# Tuning a minibinder against SUMO

The target is small ubiquitin-related modifier (SUMO).

Target sequence: MSDQEAKPSTEDLGDKKEGEYIKLKVIGQDSSEIHFKVKMTTHLKKLKESYCQRQGVPMNSLRFLFEGQRIADNHTPKELGMEEEDVIEVYQEQTGGHSTF

Starting binder: PPSLLDRMEMLTIAEKTGNKIDLVLEIYVDGVKIAYYSLIEEVPGNPSDEDVRRVMEEQEEFFEKFVEEVKKELAALQ

The predicted pose of the binder on its target:
Amino acid sequence: MSDQEAKPSTEDLGDKKEGEYIKLKVIGQDSSEIHFKVKMTTHLKKLKESYCQRQGVPMNSLRFLFEGQRIADNHTPKELGMEEEDVIEVYQEQTGGHSTF
Amino acid sequence: PPSLLDRMEMLTIAEKTGNKIDLVLEIYVDGVKIAYYSLIEEVPGNPSDEDVRRVMEEQEEFFEKFVEEVKKELAALQ
């Protein structure tokens, strides 16, 4: 009461529920580390866009990998089996031999 | 069509830069950023991953209140 005016419902997360949010760490080649909190069912496109924007590079200049798997725009953490504190690695896209492959 | 609230998505970003942690909450509807809030917290020395986690947790209540205000605005448009 008291009003319980605001139950600060933020607890230490842990496994509150898989349907809520998880924290992911995105690590670039320059040792930059950016942390994201995203919903398990949200498409990771926004995460990739936000990272590219903060790095000042075009969306298609980087590739994002989770456990060696390339993350597509419509993938979600749930589909990829991501868990709290998982790591996404970022690499430069290949240049040069692009055209015929 | 689903309501605006059903189409709302959120993204929280935290980045270490020097002795600072830059924390941003972004709110989207239909892929368009409709609201955001950012803050910077200074941390003595070189911030660690634990410092980032702590800062994100410390700001969760404020971010939740901001989100609730945005939700009220979206609901009023229906």

All structures and binding changes here are computational predictions, not experimental observations.

## The first strand and the helix

The first variant combines T12V and D49Y. On the binder's first strand, Thr12 pairs backbones with target Lys37. On its helix, Asp49 salt-bridges target Lys25 and touches His35, but lies near the like-charged Glu33. Predicted binding is improved, and this becomes the parent. Val12 keeps the pairing, while Tyr49 rests against target Ser32 and Glu33, hydrogen-bonding to the latter's backbone. Relieving repulsion may help, though neither mutation is tested alone.

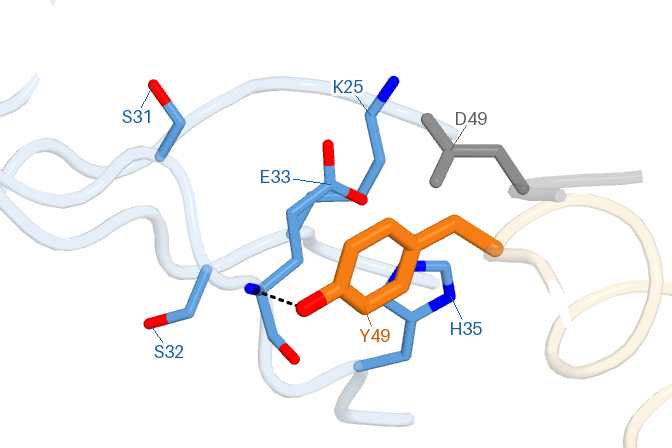
D49Y, with the old side chain gray, the new one orange, and target residues including Lys25, Glu33 and His35 blue. The close-ups each come from a single predicted structure, whose polar contacts are dashed; some don't hold up in repeat predictions, and the text doesn't count them.

I13F and E15R change two strand residues: Ile13 lies against target Phe36 and Arg54, and Glu15 touches target Ile34 and salt-bridges Arg54. The pair reduces predicted binding. Phe13 adds contact with target Ile34, while Arg15 hydrogen-bonds to target Gln55 but puts positive charge beside Arg54. The ring may fit poorly, though its effect cannot be separated from the charge reversal.

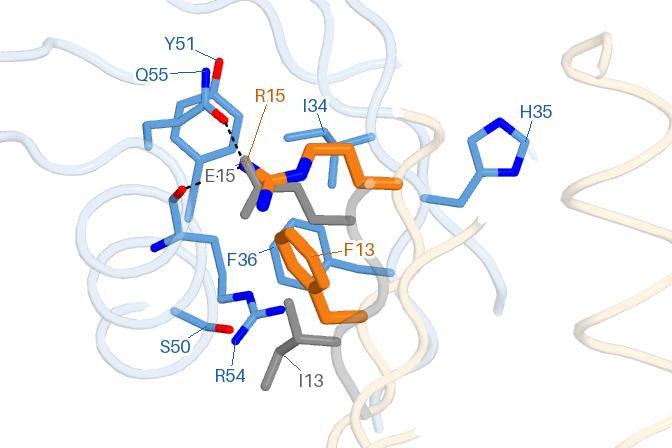
I13F and E15R near target Ile34, Phe36, Arg54 and Gln55.

Next come A14G and Q59K. Binder Ala14 pairs backbones with target His35, while helix residue Gln59 has no steady target contact. Predicted binding improves, so both are kept. Gly14 preserves the pairing, Lys59 finds no lasting partner, and binder Leu11 gains contact with target Val38. Losing the methyl group may let the strand settle better.

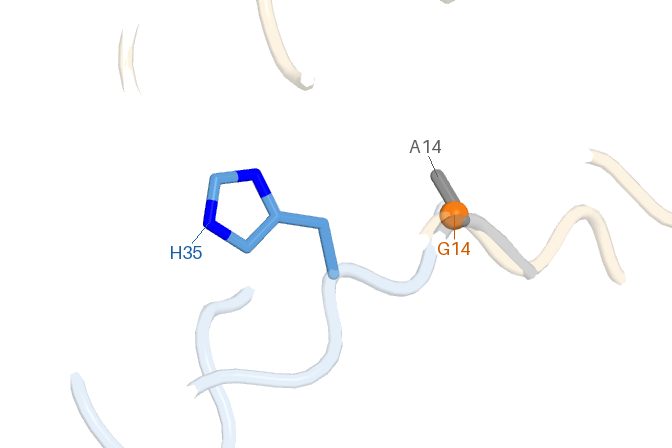
A14G beside target His35.

E15P replaces the glutamate contacting target Ile34 and Arg54, and R53L replaces a helix arginine that grazes target Lys23, His35 and Glu85. Predicted binding is greatly reduced, and the complex cannot be modelled confidently. Proline lacks a backbone NH and restricts backbone geometry, so it plausibly disrupts the pairing strand.

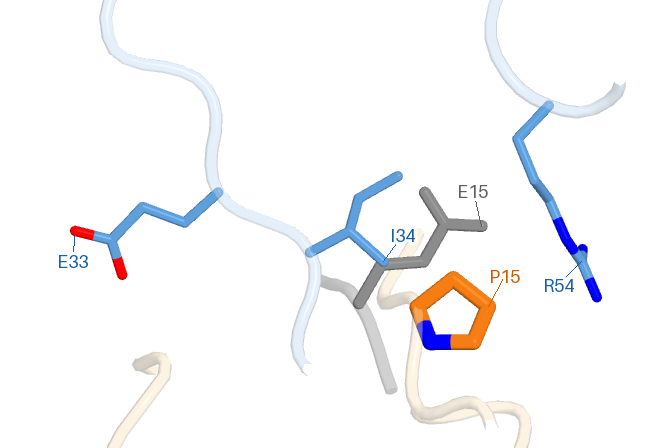
E15P with target Glu33, Ile34 and Arg54.

V12I and Y49E alter the valine paired with target Lys37 and the tyrosine against target Ser32 and Glu33. Here predicted binding is reduced. Ile12 keeps the same contacts. Glu49 hydrogen-bonds to target His35 but sits near Glu33, and binder Arg53 now approaches target Lys25. Like charges without a compensating salt bridge may explain the loss.

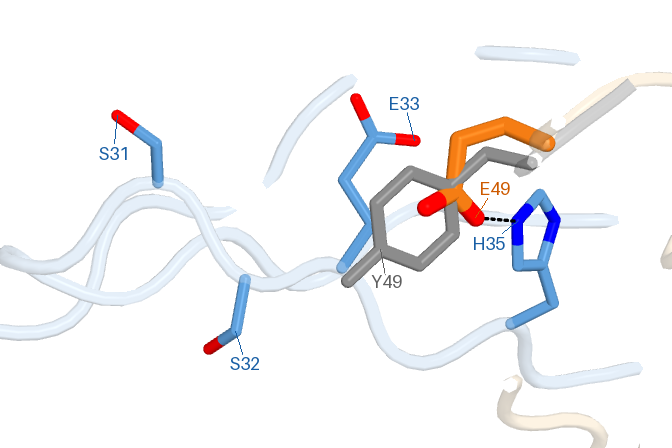
Y49E near target Ser32, Glu33 and His35.

Y49D swaps that same tyrosine for the original aspartate, while E57D shortens a helix residue salt-bridged to target Lys23. The result is improved predicted binding and a new parent. Asp57 keeps its bridge. Asp49 regains its bridge to target Lys25 and hydrogen-bonds to His35, and binder Lys16 again pairs with target Glu33. This polar network may outweigh the repulsion from Glu33, but the gain could also come from Asp57.

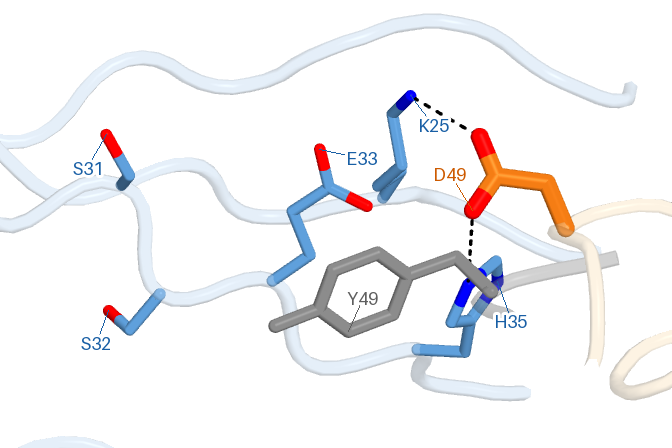
Y49D with target Lys25, Glu33 and His35.

## Around target Phe36 and Lys37

I13Q and D49K change the isoleucine against target Phe36 and Arg54 and the aspartate bridging target Lys25. Predicted binding falls sharply, with no reliable placement of the binder. Either mutation could be responsible: glutamine makes a hydrophobic contact polar, and lysine would face another positive charge.

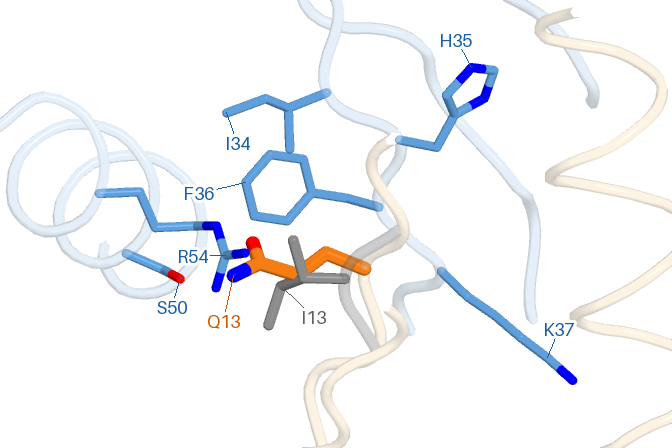
I13Q laid onto the parent's pose, near target Ile34, Phe36 and Arg54.

I13Y puts a ring at that Phe36 contact, and Y28E replaces a second-strand tyrosine resting on target Lys46. This variant has reduced predicted binding. Tyr13 additionally touches target Ile34, and Glu28 salt-bridges Lys46 but lies near target Glu49. Binder Leu11 loses its Lys46 contact. Both aromatic substitutions at 13 accompany losses, suggesting limited room, although neither is isolated.

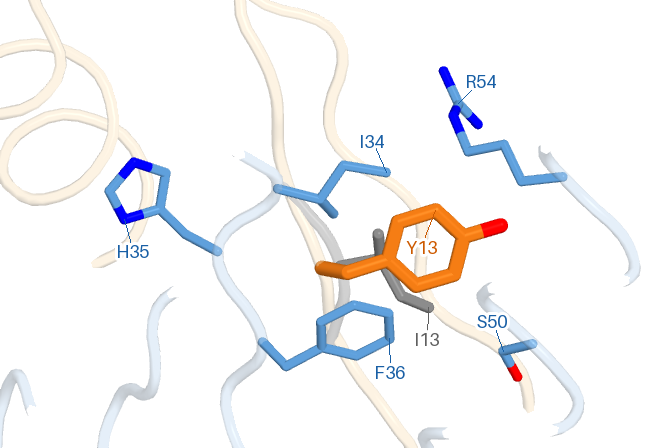
I13Y near target Ile34, Phe36 and Arg54.

V12T restores threonine opposite target Lys37, and Y37R changes a third-strand binder residue with no steady target contact. Predicted binding is improved, and both carry forward. Thr12 keeps the backbone bond but loses valine's packing, Arg37 has no steady partner, and binder Glu9 gains a salt bridge to target Lys46. That bridge may help, but the mutated residues' own contacts do not explain the gain.

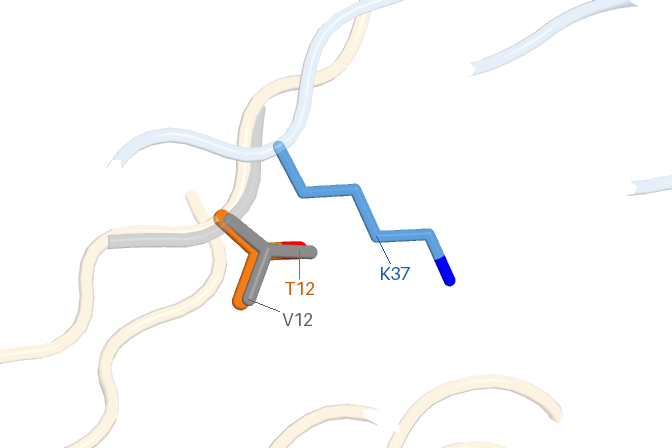
V12T beside target Lys37.

L11I changes a strand leucine lying against target Phe36 and Lys46, while E60K reverses a helix charge paired with target Lys37. A large reduction in predicted binding follows. Ile11 keeps its contacts and adds target Val38, but Lys60 loses the bridge, and binder Met56 loses contact with target Lys23 and Lys37. Charge reversal beside these lysines seems the likelier cause.

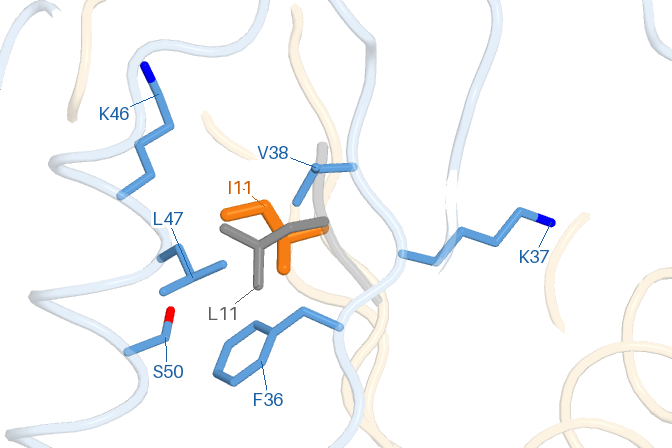
L11I among target Phe36, Val38 and Lys46.

T12I and G14Y enlarge the residues whose backbones pair with target Lys37 and His35. Predicted binding is much reduced. Both backbone bonds survive, and Tyr14 contacts target Lys23, His35 and Lys37, but binder Asp49 and Val52 lose their hold on His35. The ring probably takes space the helix needs, so its added contacts come at a cost.

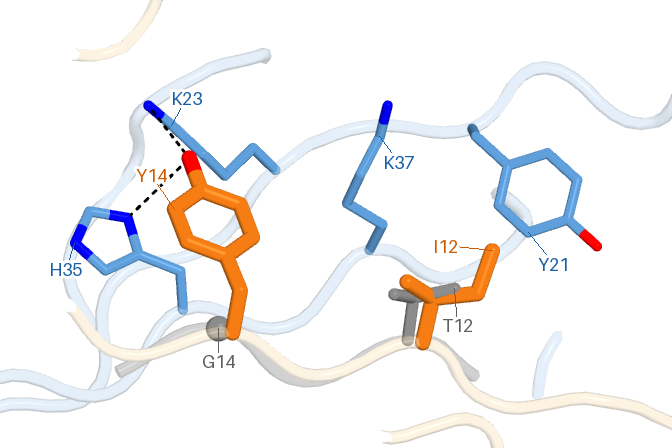
G14Y and T12I with target Lys23, His35 and Lys37.

## The helix face and the neighboring strand

M56I replaces a helix methionine spanning target Lys23, His35 and Lys37, and E64I changes a helix residue without steady target contact. Predicted binding is essentially unchanged, so the parent stays. Ile56 still touches both lysines, suggesting that the His35 contact is dispensable at this position.

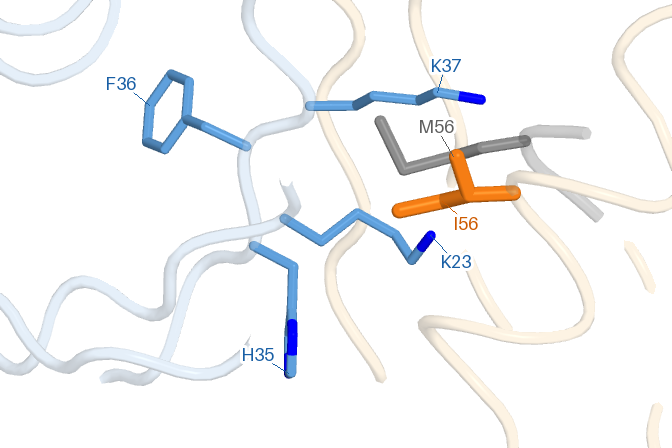
M56I near target Lys23, His35 and Lys37.

T12I, opposite target Lys37, now accompanies D49E, which lengthens the aspartate contacting target Lys25 and His35. There is little change in predicted binding. Ile12 adds packing against Lys37, while Glu49 loses the Lys25 bridge but still hydrogen-bonds to His35. Both look tolerable, which points to G14Y as the likely cause of the earlier T12I variant's loss.

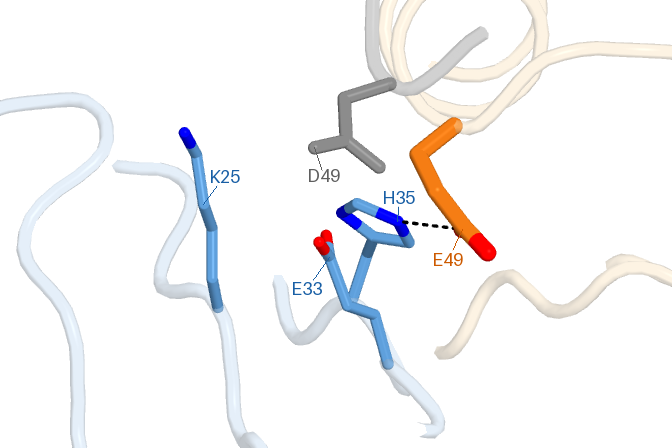
D49E with target Lys25, Glu33 and His35.

The same D49E is next paired with I13K, at the isoleucine touching target Phe36 and Arg54. This greatly reduces predicted binding. Lys13 still touches Phe36 and hydrogen-bonds to target Ser50, but loses Arg54. Since D49E was just tolerated, the likely problem is a positive charge in a hydrophobic site beside an arginine.

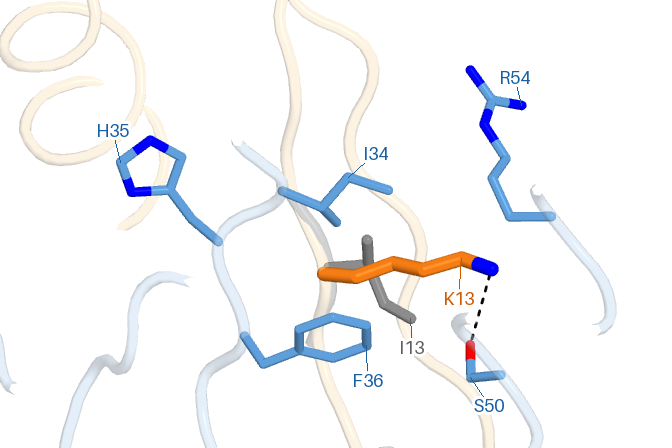
I13K near target Phe36, Ser50 and Arg54.

## The flanks of the interface

M10V changes a strand residue that only brushes target Tyr21 and Lys37, and E15Q neutralizes the glutamate bridging target Arg54. Predicted binding stays about level. Val10 remains marginal, and Gln15 keeps contact with target Ile34 without the bridge, which apparently contributes little.

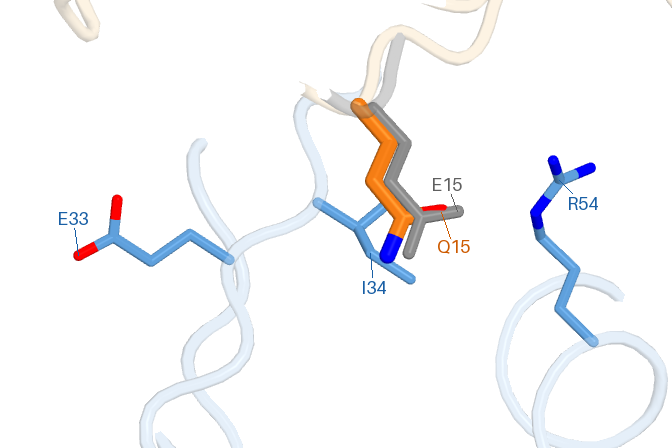
E15Q with target Glu33, Ile34 and Arg54.

E15R and D49E alter the acids paired with target Arg54 and Lys25, respectively. Predicted binding is again about unchanged. Both bridges go, and Arg15 only skims target Glu33 and Ile34, but binder Glu26 now pairs with Arg54, perhaps compensating. This makes Phe13 the stronger suspect in the earlier I13F and E15R variant.

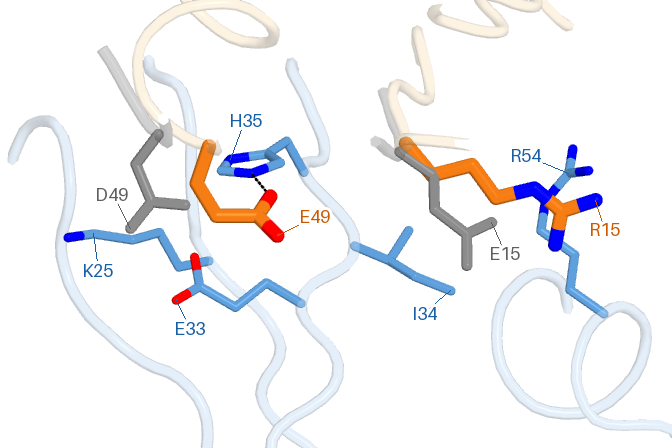
D49E and E15R near target Lys25, Glu33, His35 and Arg54.

E9W replaces the strand glutamate bridging target Lys46, and R53Q replaces the helix arginine that touches target Lys23 and bridges Glu85. Predicted binding drops steeply. Trp9 lies against Lys46, and binder Gln53 touches target Lys23, His35 and Glu85. Both salt bridges vanish, as does binder Glu26's hydrogen bond to target Ser50. Packing seems a poor substitute for charge pairing at one or both sites.

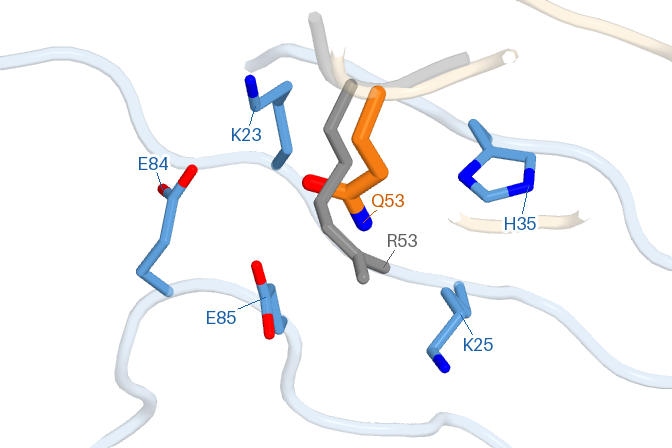
R53Q among target Lys23, His35 and Glu85.

## The whole interface

The best design is the parent produced by V12T and Y37R, with predicted binding greatly improved over the start and a confidently modelled interface. Positions 12 and 49 have reverted, leaving A14G, Y37R, E57D and Q59K.

Final binder: PPSLLDRMEMLTIGEKTGNKIDLVLEIYVDGVKIAYRSLIEEVPGNPSDEDVRRVMDEKEEFFEKFVEEVKKELAALQ

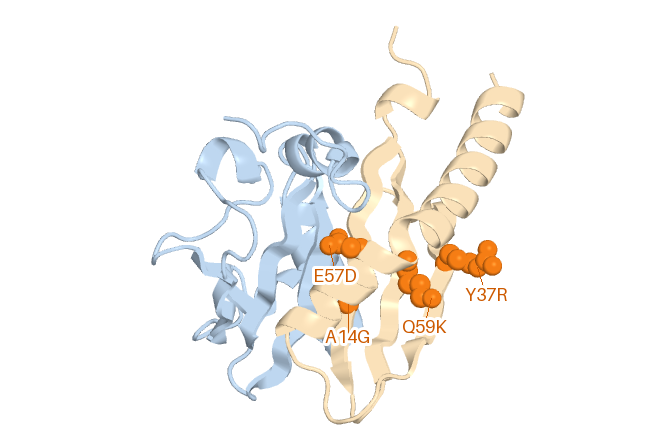
The final complex, with the target pale blue, the binder pale orange, and side chains that differ from the start as orange spheres.

The predictions favor a binder strand that pairs with target Lys37 and His35 through positions 12 and 14. Position 12 accepts threonine, valine or isoleucine, while 14 does best small. Binder Leu11 and Ile13 supply aliphatic packing against target Phe36, and every variant replacing Ile13 fares worse, although each carries a second mutation.

Around that core, the predictions favor complementary charges: binder Glu9, Asp57 and Glu60 facing target Lys46, Lys23 and Lys37, and binder Arg53 facing target Glu85. Binder Asp49, Val52 and Met56 cover target His35, with some latitude at 49 and 56, as at strand positions 10 and 15. The changes to avoid appear to be aromatic or polar residues at 13, bulk at 14, proline in the pairing strand, lysines facing the target's lysines, and removing the charges at 9 and 53 together.